The binder covers a mostly helical face of its target, a RelE/ParE family toxin of a type II toxin-antitoxin system from Flavobacteriaceae. This surface mixes hydrophobic side chains with several acidic ones and takes in a little of one strand. None of the binders here has been made or tested, and all structures and effects on binding are predictions.

Target sequence: MEINFTTSANISFEDEIEFILRKWNLDEVEKFMNLVDDFVNNLSKNPYLGKKSNKRAIRVFVISKQTTVIYKVFDDINRIDVLYFWNNKRNPKDLKKYII

Starting binder: MPVTKEEIRQFIVRFFRGKGFGAAVEKTDDGDYRVYIDLGNPDAPPPLRPLSDSEFYSLLTPAERAAVRRLLRLAALLDQ

The two are predicted to dock like this:
Amino acid sequence: MEINFTTSANISFEDEIEFILRKWNLDEVEKFMNLVDDFVNNLSKNPYLGKKSNKRAIRVFVISKQTTVIYKVFDDINRIDVLYFWNNKRNPKDLKKYII
Amino acid sequence: MPVTKEEIRQFIVRFFRGKGFGAAVEKTDDGDYRVYIDLGNPDAPPPLRPLSDSEFYSLLTPAERAAVRRLLRLAALLDQ
């Protein structure tokens, strides 16, 4: 199944990279990149890894203690859109616009 | 603990070398950092050629593209 990163996913991923650099170091960035690549590979094989949300076809998967991924499955065209990399330290009220 | 531009450069070089490519990261006249590549030889000596936009897109995953873009931008910002 094809995996696409939306503009919001790219921006939020870059923000997570910068957050990790400020808190830790490049070794932790590399671990995070590998974690995301492993997730994307698993997602392409099993689109339903994530938990259902209240929005149709939108799913949520916690990839680490720090980061949750929000994605949408388009079964009819065999595509998955990664929508957002959520930082778990943020105010959960802000998450609602992606899953409600 | 602030990361340095040299640490970023070395990280990106190692990243491309891990894929089997010769690589360098160098500052352009515009103040941006660019990846220079040899797709056939991880130990290729300079000169290397610029990584094209089409190669950037086709050789990297979406996560890898986002990470490399951000790190190159950050290296330029840290260049004082």
């Amino acid at each position: 199944m094809e995996i696409n990163f939306t503009t919001s996913a790219n921006i939020s991923f870059e923000d997570e990279i910068e957050f990790i650099l400020r808190k830790w170091n490049l070794d932790e960035v590399e671990k995070f990149m590998n974690l995301v690549d492993d997730f994307v590979n698993n997602l392409s094989k099993n689109p339903y890894l994530g938990k259902k949300s209240n929005k149709r076809a939108i799913r949520v998967f916690v990839i680490s203690k720090q980061t949750t991924v929000i994605y949408k499955v388009f079964d009819d065209i065999n595509r998955i859109d990664v929508l957002y990399f959520w930082n778990n330290k943020r105010n959960p009220k802000d998450l609602k616009k992606y899953i409600i | 603990m602030p990361v340095t531009k040299e640490e970023i450069r070395q990280f990106i070089v190692r990243f491309f070398r891990g894929k089997g490519f010769g690589a360098a990261v160098e500052k352009t006249d515009d103040g941006d950092y660019r990846v220079y590549i040899d797709l056939g030889n991880p130990d290729a000596p300079p000169p290397l050629r610029p990584l094209s936009d089409s190669e950037f897109y086709s050789l990297l995953t979406p996560a890898e593209r986002a990470a490399v873009r951000r790190l190159l931008r950050l290296a330029a910002l840290l260049d004082q």

The starting binder meets this face with its N-terminal loop, its first helix, and its third helix with the loop leading into it. Each candidate changes the parent, meaning the best binder so far, and is compared with it.

The first candidate changes arginine 70 to leucine in the third helix, and predicted affinity increases. Arginine packs against target Glu14 and forms a salt bridge with Glu18. Leucine gives up the bridge but packs against both glutamates and Ile17, and that added hydrophobic contact may explain the gain. This becomes the parent.

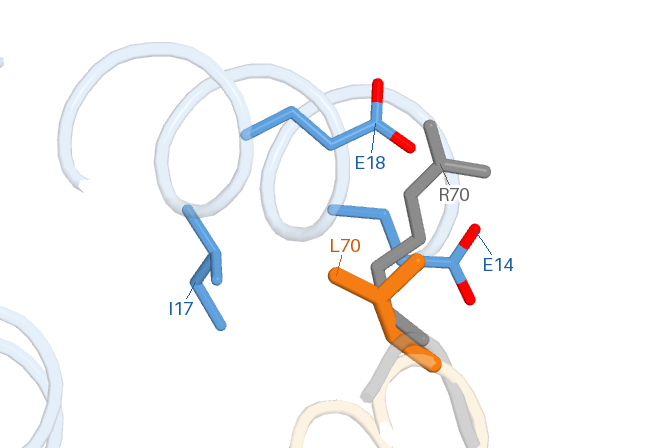
Arginine 70 to leucine beside target Glu14, Ile17 and Glu18, with the old side chain gray, the new one orange and target residues blue. In every panel, a dashed line is a polar contact in that particular model; some don't hold up in repeat predictions, and the text doesn't count them.

Changing phenylalanine 11 to arginine, in the first helix, brings a large predicted loss. The ring lies against target Leu26, Glu30 and Met33, whereas the arginine candidate has no reliable pose. A charged group probably suits this largely greasy patch poorly, even with a glutamate nearby.

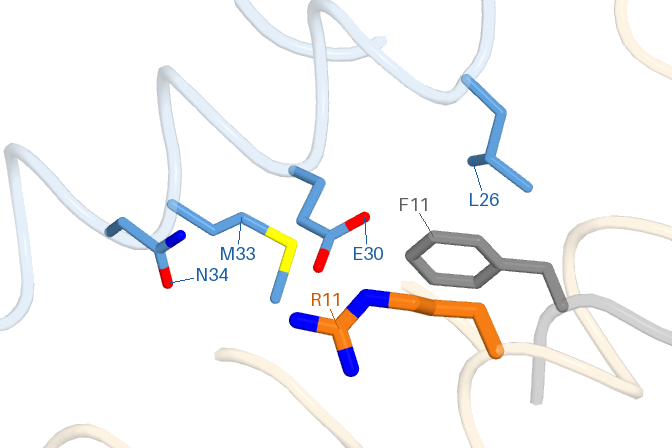
Phenylalanine 11 to arginine near target Leu26, Glu30, Met33 and Asn34.

At the N-terminus, methionine 1 to leucine is predicted to strengthen binding. Methionine only grazes target Leu21. Leucine packs against target Arg22, and the binder's Pro2 gains contact with both residues. A better seated loop seems to outweigh the packing lost by binder Glu64 on target Met33 and binder Leu71 on target Leu26. Leu1 is carried forward.

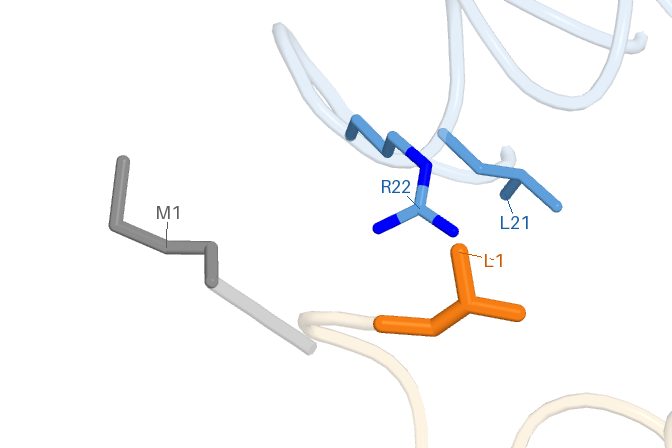
Methionine 1 to leucine near target Leu21 and Arg22, with the old binder laid onto the new pose.

Glutamate 64 to serine, in the third helix, leaves predicted affinity about level. The glutamate sits near the like charge of target Asp37, while serine just brushes Asp37 and Met33. Removing the apparent repulsion brings no clear benefit, so the parent stays.

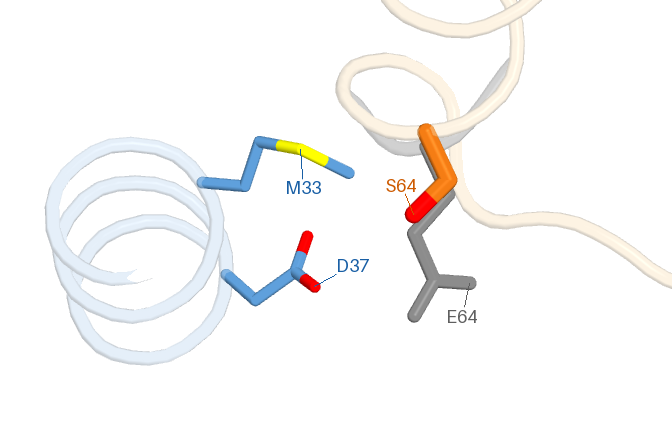
Glutamate 64 to serine near target Met33 and Asp37.

With alanine 67 to phenylalanine, in the same helix, the binder is much less likely to bind, by the model. Alanine rests on target Met33, and the ring reaches Ile17 and Val29 as well. However, binder Phe11 and Phe15 lose Met33, and binder Thr61 loses its packing on target Asp37. The bulky ring appears to crowd out its neighbors' contacts.

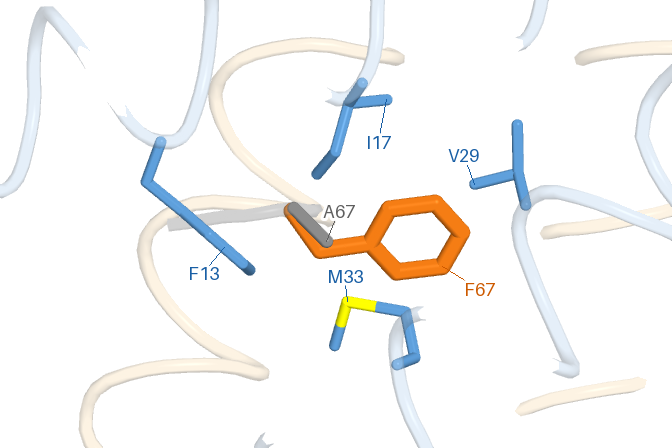
Alanine 67 to phenylalanine among target Phe13, Ile17, Val29 and Met33.

Phenylalanine 11 to methionine, together with threonine 61 to serine in the loop before the third helix, sharply lowers predicted affinity. Methionine keeps the ring's partners, and serine keeps the hydrogen bond to target Asp37 but not the packing against it. Binder Phe15 loses target Met33, although binder Arg14 gains a salt bridge to target Glu30 and binder Val3 meets target Leu21. Either change could be responsible.

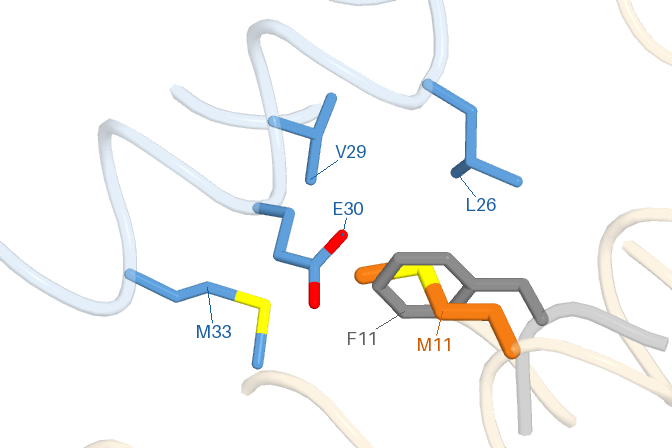
Phenylalanine 11 to methionine beside target Leu26, Val29, Glu30 and Met33.

Threonine 61 to lysine is predicted to weaken binding. Threonine both hydrogen-bonds to target Asp37 and packs against it, while lysine hardly reaches it despite the opposite charge. A short, well-placed side chain seems to serve better than a long, flexible one.

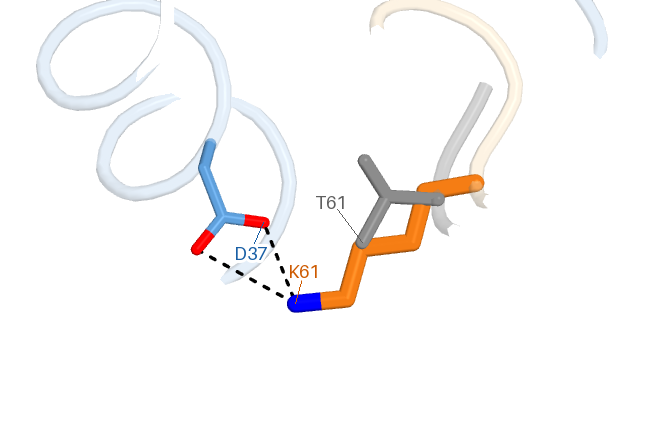
Threonine 61 to lysine beside target Asp37.

Combining proline 2 to isoleucine with arginine 73 to methionine gives a large predicted loss. In the N-terminal loop, position 2 shifts from target Leu21 and Arg22 to Arg22 and Lys23, and binder Leu1 loses Arg22. In the third helix, methionine forfeits the salt bridge to target Glu14 and finds no lasting partner. Binder Leu71 regains target Leu26. The disturbed loop and the missing bridge are both plausible causes.

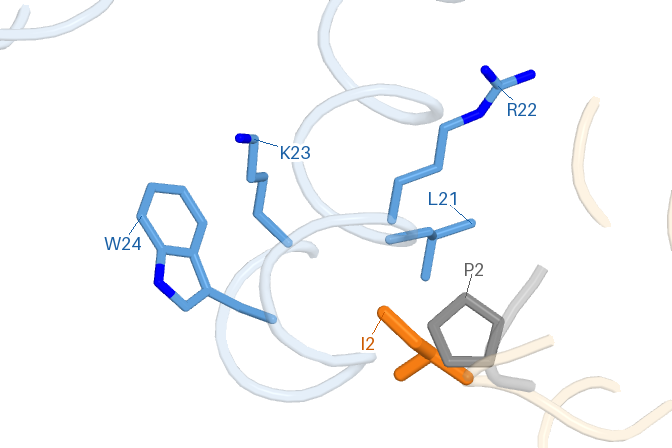
Proline 2 to isoleucine near target Leu21, Arg22, Lys23 and Trp24.

Predicted affinity decreases steeply with glutamate 7 to arginine, in the first helix. The glutamate only skims target Leu26, yet after the charge reversal no dependable pose emerges. So faint a contact does not explain the result.

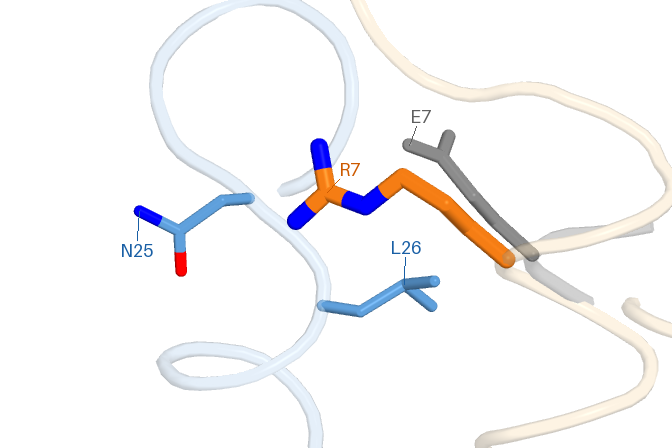
Glutamate 7 to arginine near target Asn25 and Leu26.

The next candidate pairs alanine 66 to glycine with leucine 70 to arginine, both in the third helix, for a predicted gain. Glycine surrenders most of alanine's contact with target Phe13. The restored arginine packs against target Glu14, Ile17 and Glu18 and forms salt bridges with Glu14, Asp15 and Glu18. Binder Ala67 also gains target Ile17, and binder Leu1 and Val3 gain target Leu21, while the binder's Ala63 loses target Phe5 and its Arg73 loses the bridge to Glu14.

Why might arginine suit a position where leucine earlier improved on it? It now supplies the Ile17 contact as well as charge pairing, perhaps because glycine lets the helix settle differently. Neither change is isolated here, and both pass into the new parent.

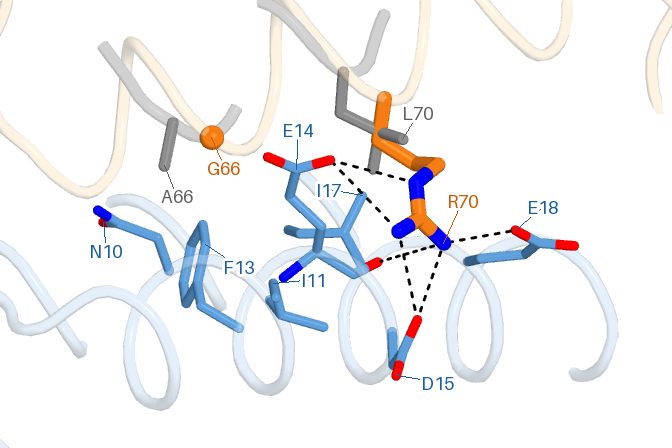
Alanine 66 to glycine and leucine 70 to arginine near target Phe13, Glu14, Asp15, Ile17 and Glu18.

Phenylalanine 11 to asparagine is predicted to weaken binding greatly. As with arginine, no trustworthy pose is found. A small polar amide presumably cannot replace the ring's cover over target Leu26, Glu30 and Met33.

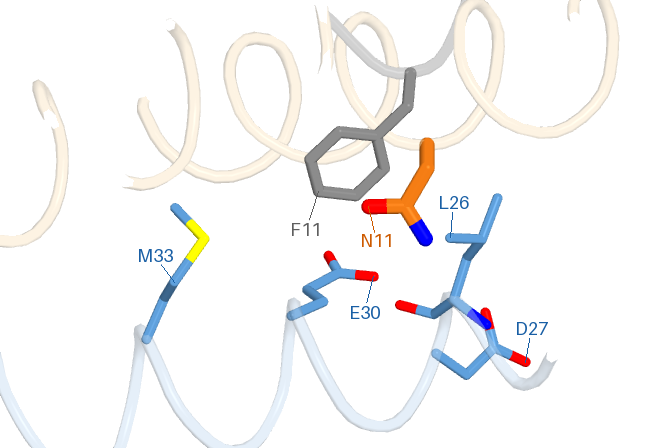
Phenylalanine 11 to asparagine near target Leu26, Asp27, Glu30 and Met33.

One helical turn along, phenylalanine 15 to histidine makes little predicted difference. Packing on target Met33 fades to a light touch, while binder Arg73 recovers its bridge to target Glu14. This position seems more forgiving than position 11, but the parent is retained.

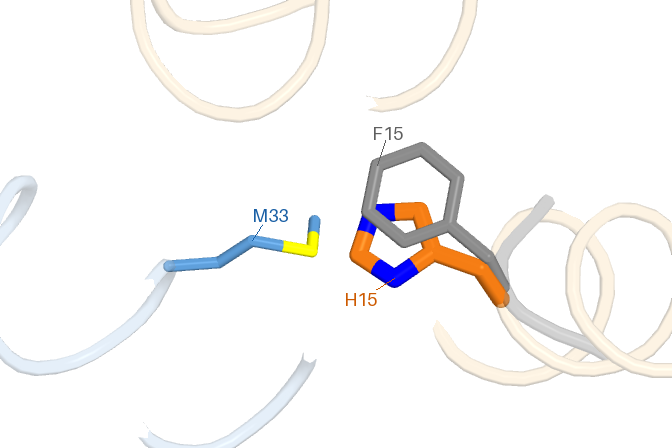
Phenylalanine 15 to histidine beside target Met33.

With tyrosine 36 to phenylalanine and glutamate 64 to threonine, predicted affinity decreases. Binder position 36, in the second strand, has no persistent target contact in either form. Threonine removes the like charge near target Asp37 and only grazes it and Met33, much as serine does. These contacts do not account for the loss.

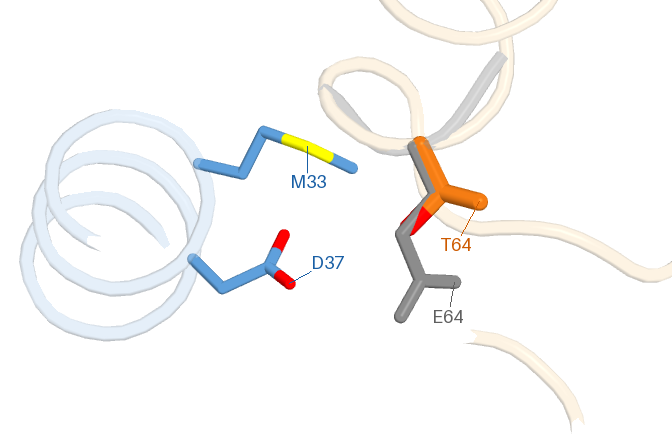
Glutamate 64 to threonine near target Met33 and Asp37.

Valine 3 to threonine, again with glutamate 64 to threonine, makes the binder far less likely to bind, by the model. Position 64 behaves as before, and Thr3 still packs on target Leu21 and Leu26. However, binder Leu1 loses target Leu21 and Arg22, and binder Pro2 loses Leu21. A hydroxyl in this hydrophobic spot may unsettle the loop, though the two effects cannot be separated.

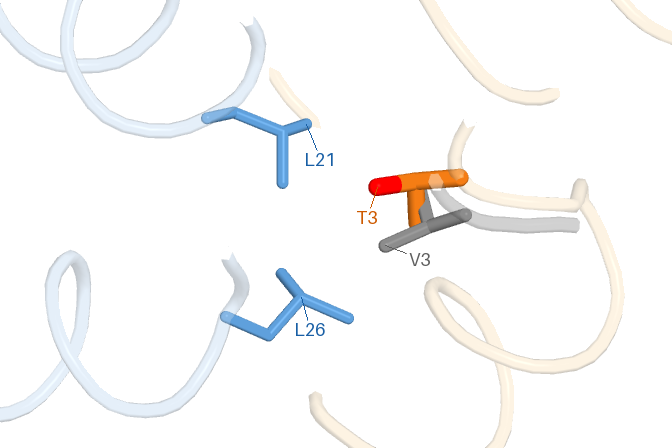
Valine 3 to threonine beside target Leu21 and Leu26.

Proline 62 to tryptophan with glycine 66 to threonine, both in the third helix, leaves predicted binding essentially unchanged. Proline touches target Phe5 alone, whereas tryptophan adds Phe13, Val36, Phe85 and hydrogen-bonded Asn10. Threonine packs on target Phe13 and Glu14. Elsewhere, binder Ala67 trades target Ile17 for Phe13, binder Arg73 bridges to Glu14, and the binder's Phe11 and Arg69 lose packing on Met33 and Glu14, respectively. Gains and losses may cancel, and neither change is kept.

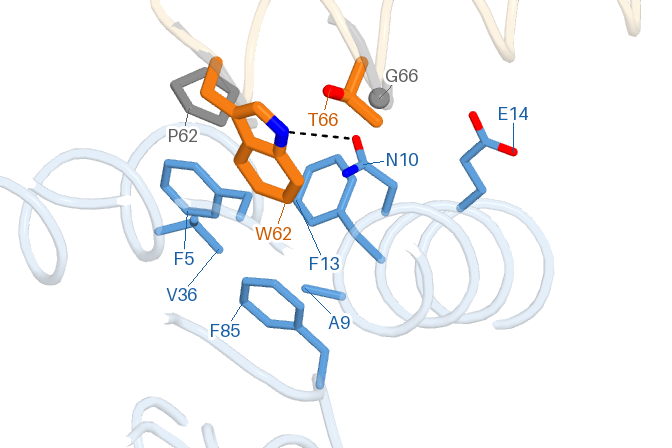
Proline 62 to tryptophan and glycine 66 to threonine near target Phe5, Asn10, Phe13, Glu14, Val36 and Phe85.

Arginine 69 to histidine, in the third helix, is also about neutral in the model. Both residues pack against target Glu14, and a hydrogen bond replaces the salt bridge, apparently an adequate substitute. The parent stands.

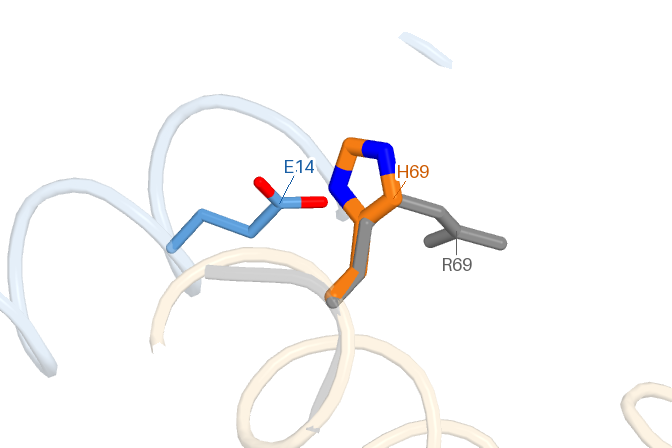
Arginine 69 to histidine beside target Glu14.

Phenylalanine 11 to tyrosine plus arginine 69 to tyrosine yields a predicted loss. Tyr11 keeps target Leu26 and Glu30 but loses Met33. Tyr69 packs on target Glu14 without the polar link that arginine or histidine makes. Either omission could matter.

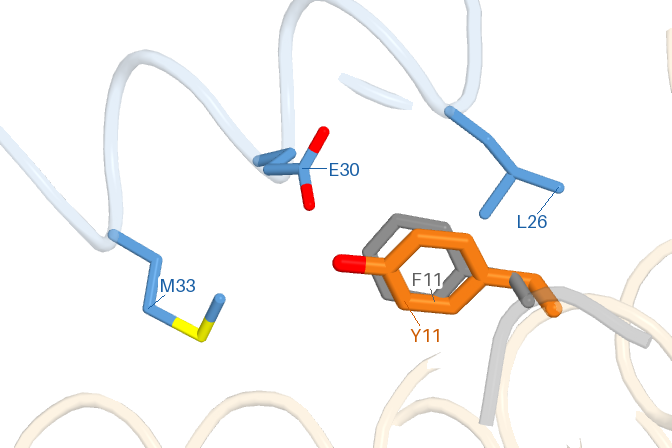
Phenylalanine 11 to tyrosine beside target Leu26, Glu30 and Met33.

The best design overall is the parent produced by the paired changes at positions 66 and 70. It differs from the start only by methionine 1 to leucine and alanine 66 to glycine, since position 70 returns to arginine. Its interface is confidently modelled, and its predicted binding is far better than the start's.

Final binder: LPVTKEEIRQFIVRFFRGKGFGAAVEKTDDGDYRVYIDLGNPDAPPPLRPLSDSEFYSLLTPAERGAVRRLLRLAALLDQ

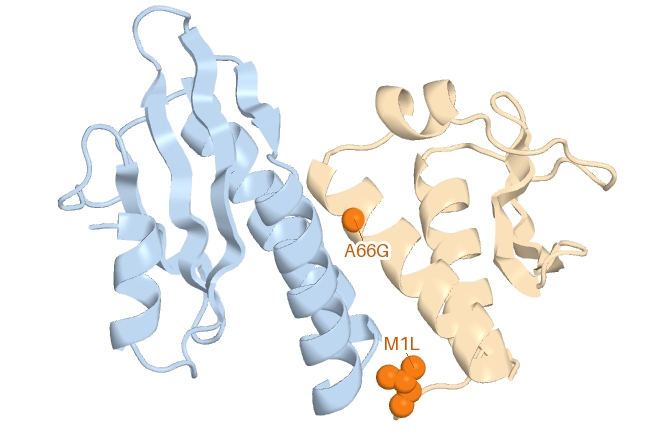
The final complex, with the target pale blue, the binder pale orange and the side chains that differ from the start as orange spheres.

The predictions favor a binder that covers this target's hydrophobic patches snugly. That means phenylalanine at binder position 11 over target Leu26 and Met33, a small alanine at 67 against target Ile17 and Met33, and a nonpolar Leu1, Pro2 and Val3 loop across target Leu21, Arg22 and Leu26. On the acidic side, they favor arginine at binder position 70, in company with glycine at 66, reaching target Ile17 while pairing with Glu14, Asp15 and Glu18. Arginine or histidine at 69 serves target Glu14, and threonine at 61 serves target Asp37.

The predictions argue against charged or polar replacements at binder position 11, a bulky ring at 67, lysine at 61 and arginine at 7. More contacts, or one less pair of like charges, need not improve predicted binding, so each change is best judged along with what happens to its neighbors.